How does a small antibody domain hold a surface that mixes aromatic rings with polar and charged groups? Nonpolar side chains gain from leaving water, while a buried polar group needs a partner to replace the water it loses. The site considered here, on a CENP-V/GFA domain-containing protein from Geminigeraceae, poses this problem for a nanobody.

Target sequence: MSSYSCICGKVKVEYSGNPMFVAYCHCVECRKTCAAPYFHGSGFPKDNVKIVNGESTGSFAAKQMPRHFCKDCGTYVYGNAGEFYVLPCGLMDKPPAAQFHIWTSEKAIPVLPEDGLPRFEQGPK

Starting nanobody: QVQLVESGGGLVQAGDSLRLSCAASGRTSRILVMGWFRQAPGKERERVASIIVEIDLPDYADSVKGRFTISRDNAKRTLYLQMNTLKPEDTAVYYCAAVDSSYFMYWGQGTQVTVSS

Folding the sequences together gives this model.
Amino acid sequence: MSSYSCICGKVKVEYSGNPMFVAYCHCVECRKTCAAPYFHGSGFPKDNVKIVNGESTGSFAAKQMPRHFCKDCGTYVYGNAGEFYVLPCGLMDKPPAAQFHIWTSEKAIPVLPEDGLPRFEQGPK
Amino acid sequence: QVQLVESGGGLVQAGDSLRLSCAASGRTSRILVMGWFRQAPGKERERVASIIVEIDLPDYADSVKGRFTISRDNAKRTLYLQMNTLKPEDTAVYYCAAVDSSYFMYWGQGTQVTVSS
């Protein structure tokens, strides 16, 4: 059992087991959600995640999934994709290694790291 | 935009094996993860197994580790679940699922697996 909290400590996310996937997402929505040049996120099955004090979160509907943040401190704590949650790896003490890059067509950094990971453009719409 | 069609379900005895198939069609090039979920009567749907498509990295729920194997045939765009040493508690509707690079989740119609004691 692992956990992380928002900055103020009111919202805690407990999680267990292995993620379904771990990605660096370069899409504009993720970058704006985190105010960061890319997002390191991990998908966990709903049954492996417990949101403690979830009533202290606000949320907004985004194109990809509802995104939840602490109402008091603003920390982005998870995305709700229905049968799984997307957990911000930057809040974890021991983040899992990313397995691929997605939405590289929207990257903010000019050159992606030479990490050997598969890269997926979303392509033109 | 992605269609998933399961097959291979049926009625078997405890200890038997069964292989499920899931044919994927449509815009499959952006699928990151495919997997199998199941739902028993009166229970929530739960993940059984998943596989990261690009690197063929599988993961399993604890309840099926060592008994079930997820695999893919990339040329046929087909996902498999080999289920060995079946138990009555494996009785459920099994759903194929896929997650694309935008985190949209696609579902098949489900196939019934019934394991009698």

Every structure and binding effect described here is a computational prediction, not a measurement. Numbering is sequential along each chain, with no antibody scheme applied. Each candidate mutates the reference, the best nanobody so far.

## Candidate 1: V99I + S101T

In the binder's CDR3, Val99 rests against target Phe84, and Ser101 makes a backbone hydrogen bond to target Trp103. Following V99I + S101T, the complex shows improved predicted binding, and this becomes the reference.

Ile99 adds target Met20 and Phe21. Thr101 keeps the backbone bond, meets target Ile102 and Phe120, and hydrogen-bonds to Gln122. Each extra methyl group plausibly fills space, though their contributions cannot be separated.

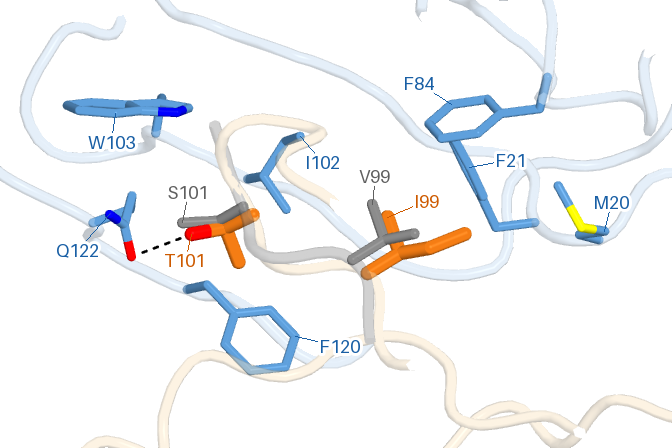
V99I + S101T, with old side chains gray, new ones orange and target residues blue, including Phe21, Phe84, Trp103 and Gln122. Here and below, any dashes link polar atoms that lie close in one sampled model; only those that persist from model to model count as bonds in the text.

## Candidate 2: L32H

Binder Leu32, in CDR1, lies against target Phe100, Ile102 and Phe120. Applied to the reference, L32H is predicted to disfavor binding.

His32 trades all three partners for target Pro124, and binder Thr101 loses Phe120. The polar imidazole probably suits this greasy patch poorly.

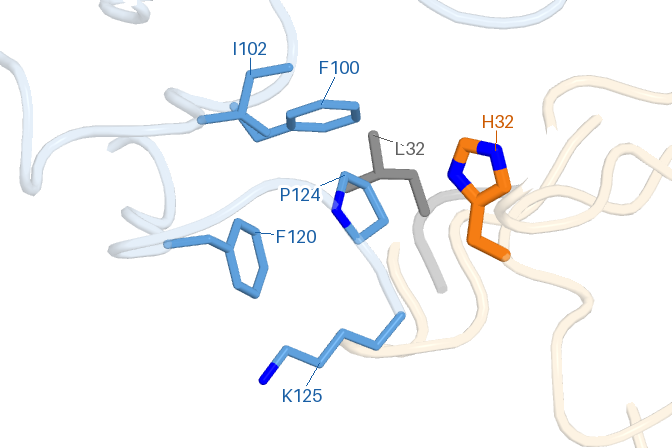
L32H near target Phe100, Ile102, Phe120 and Pro124.

## Candidate 3: L32I

The same leucine, with the same three partners, now becomes its isomer. When L32I is applied, contact with the target should strengthen, and the mutation is kept.

Ile32 retains target Phe100 and Phe120 but gives up Ile102, so contacts alone do not explain the gain. Its branching may fit the rings better.

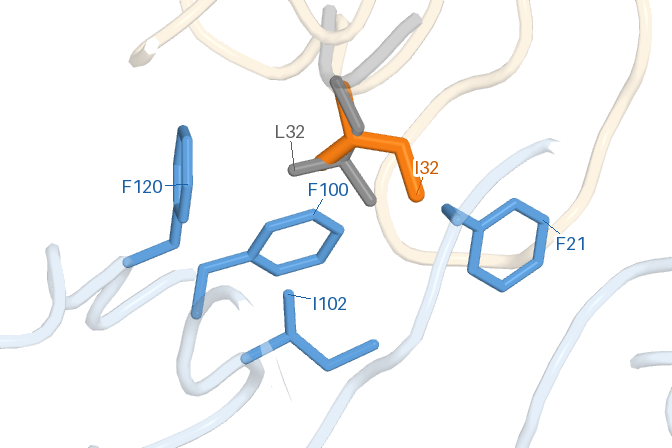
L32I among target Phe21, Phe100, Ile102 and Phe120.

## Candidate 4: I99Y

In the current reference, binder Ile99 leans on target Phe84. Following I99Y, modelled binding is severely impaired.

Tyr99 touches target Phe21 and Phe84, but the framework loses its salt bridges, from Glu44 to target Lys46 and from Arg45 to target Glu83. An unfavorable approach of binder Glu46 to target Asp47 also disappears. The bulky ring may shift the whole nanobody.

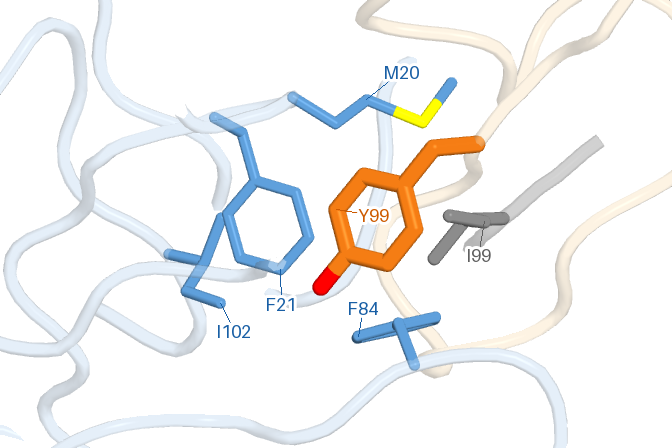
I99Y beside target Met20, Phe21 and Phe84.

## Candidate 5: V33R + S102Q

Binder Val33, in CDR1, contacts target Phe21, while Ser102, in CDR3, only grazes target Gln64 and Trp103. V33R + S102Q strongly disfavors binding in the prediction.

No reliable bound arrangement emerges, so new contacts cannot be assigned. A long, charged arginine beside a phenylalanine is one suspect, but the glutamine may also matter.

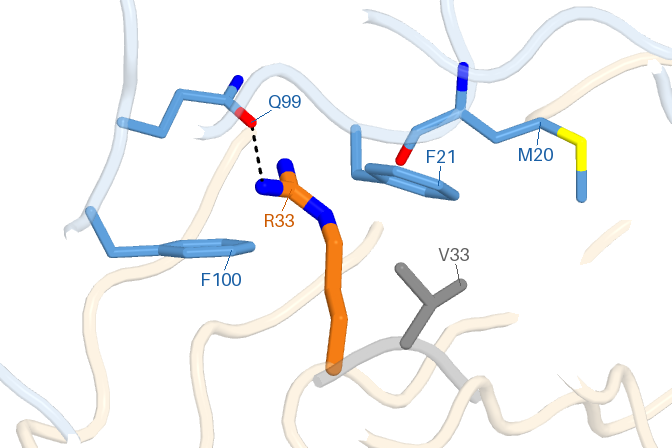
V33R with target Met20, Phe21, Gln99 and Phe100.

## Candidate 6: R27K + E54D

Binder Arg27, in CDR1, has no lasting target partner, and Glu54, in CDR2, lies against target Pro118 and Phe120. With R27K + E54D, the interaction is expected to weaken.

Lys27 likewise finds no partner, and Asp54 keeps only Phe120. The shorter acid may bring its charge too close to nonpolar surface, although neither mutation is tested alone.

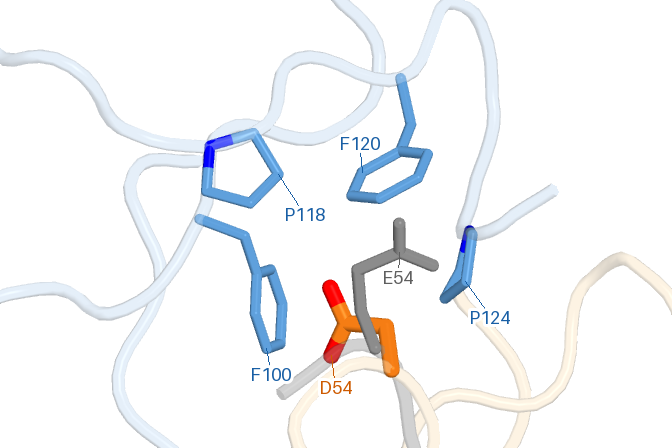
E54D near target Pro118 and Phe120.

## Candidate 7: E54A

Binder Glu54, still against target Pro118 and Phe120, now loses its carboxylate altogether. Following E54A, computed binding improves, giving a new reference.

Ala54 keeps both partners, and binder Val33 and Ile52 gain target Met20. Removing an unpaired charge likely lowers the cost of covering this surface.

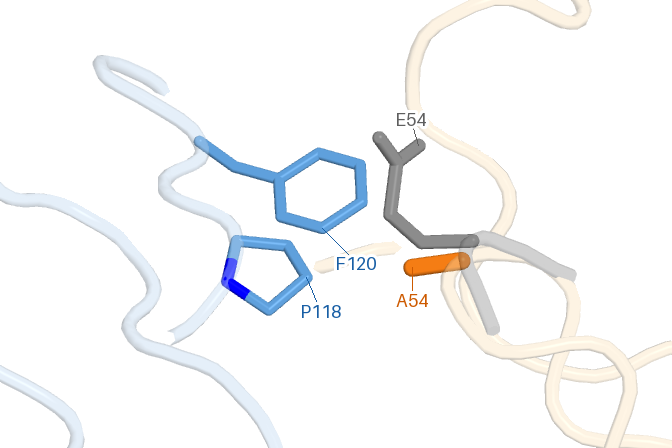
E54A against target Pro118 and Phe120.

## Candidate 8: M105Y

Binder Met105, in CDR3, sits against target Glu83 and Phe84. Applied to the reference, M105Y is predicted to disfavor binding heavily.

Tyr105 keeps both neighbors, yet binder Ile32 loses target Phe120, Val33 loses Met20, and the Glu44 salt bridge to target Lys46 breaks. A rigid ring presumably cannot settle where flexible methionine does.

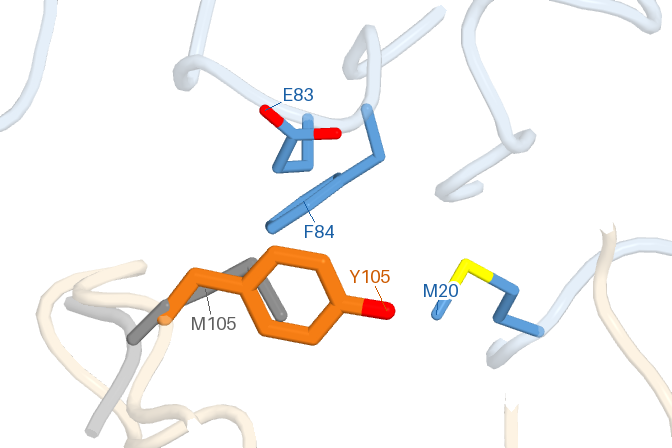
M105Y beside target Glu83 and Phe84.

## Candidate 9: R30D

Binder Arg30, in CDR1, touches target Gln122. When R30D is applied, predicted binding should persist essentially unchanged, so the reference stays.

Asp30 also touches Gln122. Tolerance of a charge reversal suggests that charge matters little here.

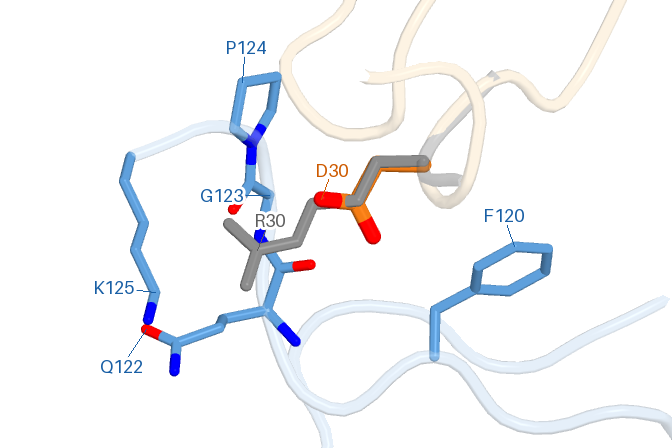
R30D near target Gln122 and Gly123.

## Candidate 10: D59R + Y103I

Binder Asp59, in CDR2, hydrogen-bonds to target Asn18. Tyr103, in CDR3, nestles among target Phe21, Gln64, Met65, Phe84, Val86 and Ile102. Following D59R + Y103I, modelled binding is greatly impaired.

Arg59 touches Asn18 without the hydrogen bond, and Ile103 retains only Phe21, Met65 and Phe84. Binder Arg47 gains a bond to the Asn18 backbone and Ile99 reaches target Met20, but Ile32 loses target Phe21 and both framework salt bridges break. Either mutation could drive this rearrangement.

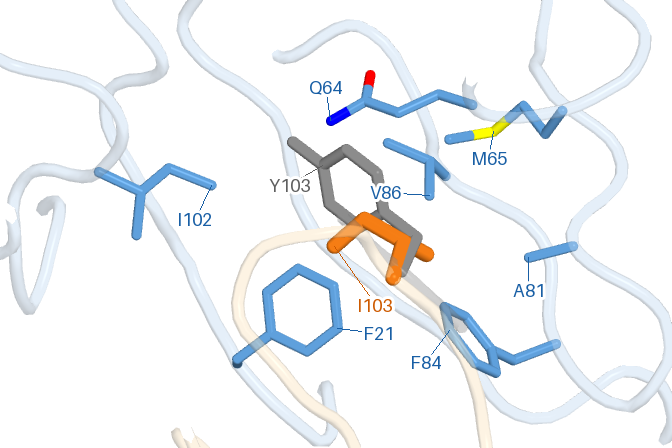
Y103I among target Phe21, Gln64, Met65, Phe84, Val86 and Ile102.

## Candidate 11: I52V

Binder Ile52, in CDR2, contacts target Met20, Phe21 and Phe100. I52V favors binding in the computation and is carried forward.

Val52 touches target Gln99 and Phe100, and binder Arg45 gains a backbone hydrogen bond to target Lys46. Trimming one methyl may let the nanobody seat more comfortably.

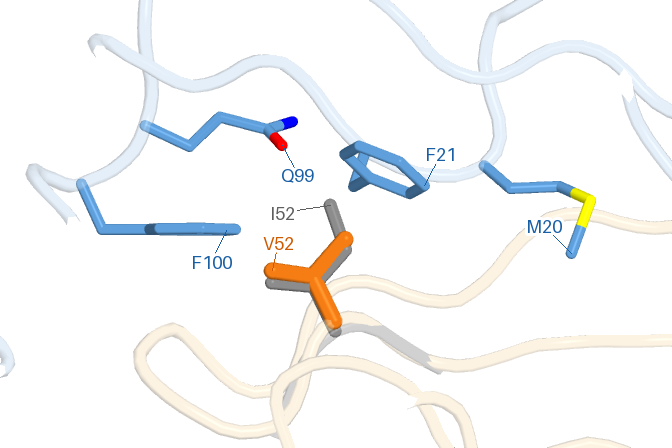
I52V near target Met20, Phe21, Gln99 and Phe100.

## Candidate 12: A54W

Binder Ala54 rests on target Pro118 and Phe120. With A54W, the hold on the target is expected to weaken.

Trp54 keeps only Phe120. Binder Arg30 gains target Gly123, but Val52 loses target Phe100 and Thr101 loses its hydrogen bond to target Gln122. The indole seems too large.

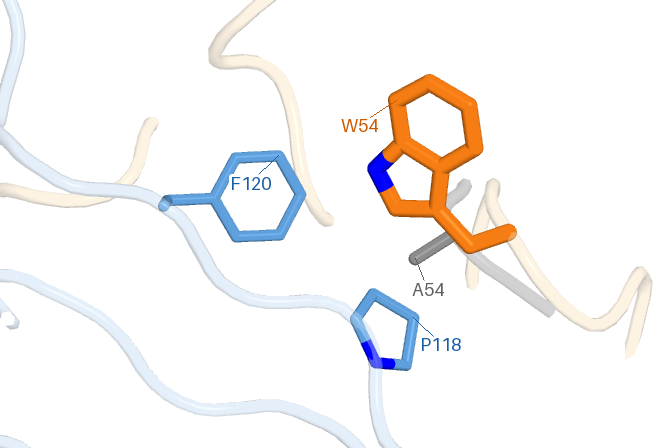
A54W beside target Pro118 and Phe120.

## Candidate 13: R30T + Y103S

Binder Arg30 now hydrogen-bonds to target Gln122 and the Gly123 backbone, while Tyr103 occupies its pocket around target Phe21, Met65 and Val86. Following R30T + Y103S, predicted binding is about the same, and the reference stays.

Thr30 merely brushes Gln122, and Ser103 touches only target Phe84. The contacts do not explain why such losses are tolerated. The result also cautions against blaming candidate 10 simply on removing tyrosine.

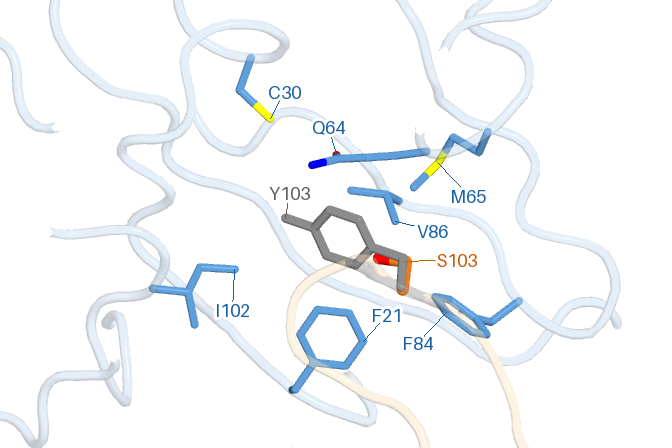
Y103S among target Phe21, Gln64, Met65, Phe84, Val86 and Ile102.

## Candidate 14: A54V

Binder Ala54, on target Pro118 and Phe120, now grows by two methyl groups. A54V is roughly binding-neutral in the model, so alanine remains.

Val54 keeps both partners and adds target Phe100. There appears to be room for modest nonpolar growth, but little reward.

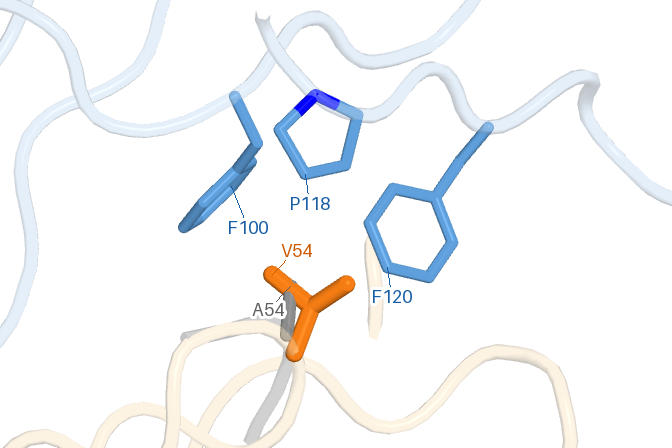
A54V with target Phe100, Pro118 and Phe120.

## Candidate 15: I31L

Binder Ile31, in CDR1, scarcely reaches target Phe120. When I31L is applied, computed binding should stay much as it is, and the mutation is not kept.

Leu31 is equally peripheral, which probably explains the indifference, although binder Val33 loses target Met20.

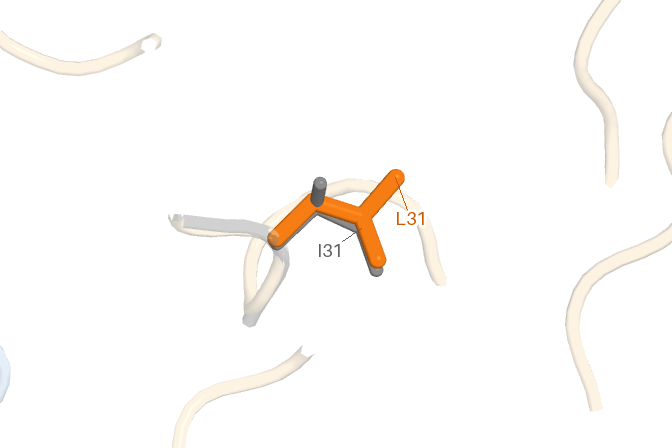
I31L, with no target residue close enough to be drawn.

## What the target wants

The best design is candidate 11, carrying L32I + I52V + E54A + V99I + S101T. Its modelled interface is confident, and its predicted binding is far better than the starting nanobody's.

Final nanobody: QVQLVESGGGLVQAGDSLRLSCAASGRTSRIIVMGWFRQAPGKERERVASIVVAIDLPDYADSVKGRFTISRDNAKRTLYLQMNTLKPEDTAVYYCAAIDTSYFMYWGQGTQVTVSS

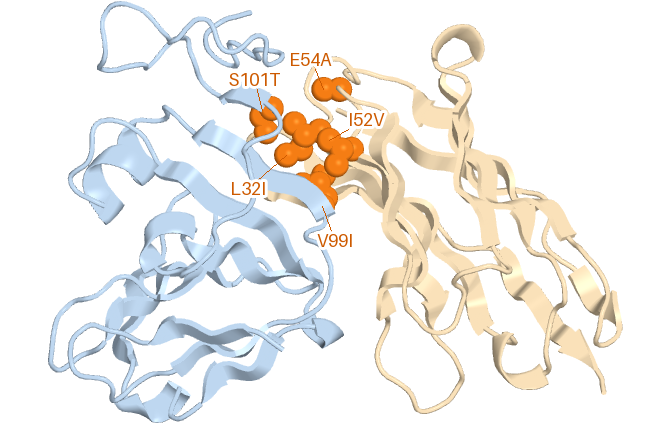
The final complex, with target pale blue, binder pale orange and side chains that differ from the start as orange spheres.

The predictions favor compact aliphatic side chains against the target's phenylalanines: binder Ile32, Val33 and Val52 around Phe21 and Phe100, Ile99 on Phe84, and alanine or valine at 54 against Pro118 and Phe120. Binder Thr101 combines packing with hydrogen bonds to target Trp103 and Gln122, and flexible Met105 suits target Glu83 and Phe84. Binder Tyr103 contacts a broad pocket but is not shown to be essential, while positions 30 and 31 tolerate the changes tried.

The predictions also favor preserving the framework salt bridges to target Lys46 and Glu83, since several large setbacks coincide with losing one or both. They argue against histidine at binder position 32, acids or tryptophan at 54, and tyrosine at 99 or 105.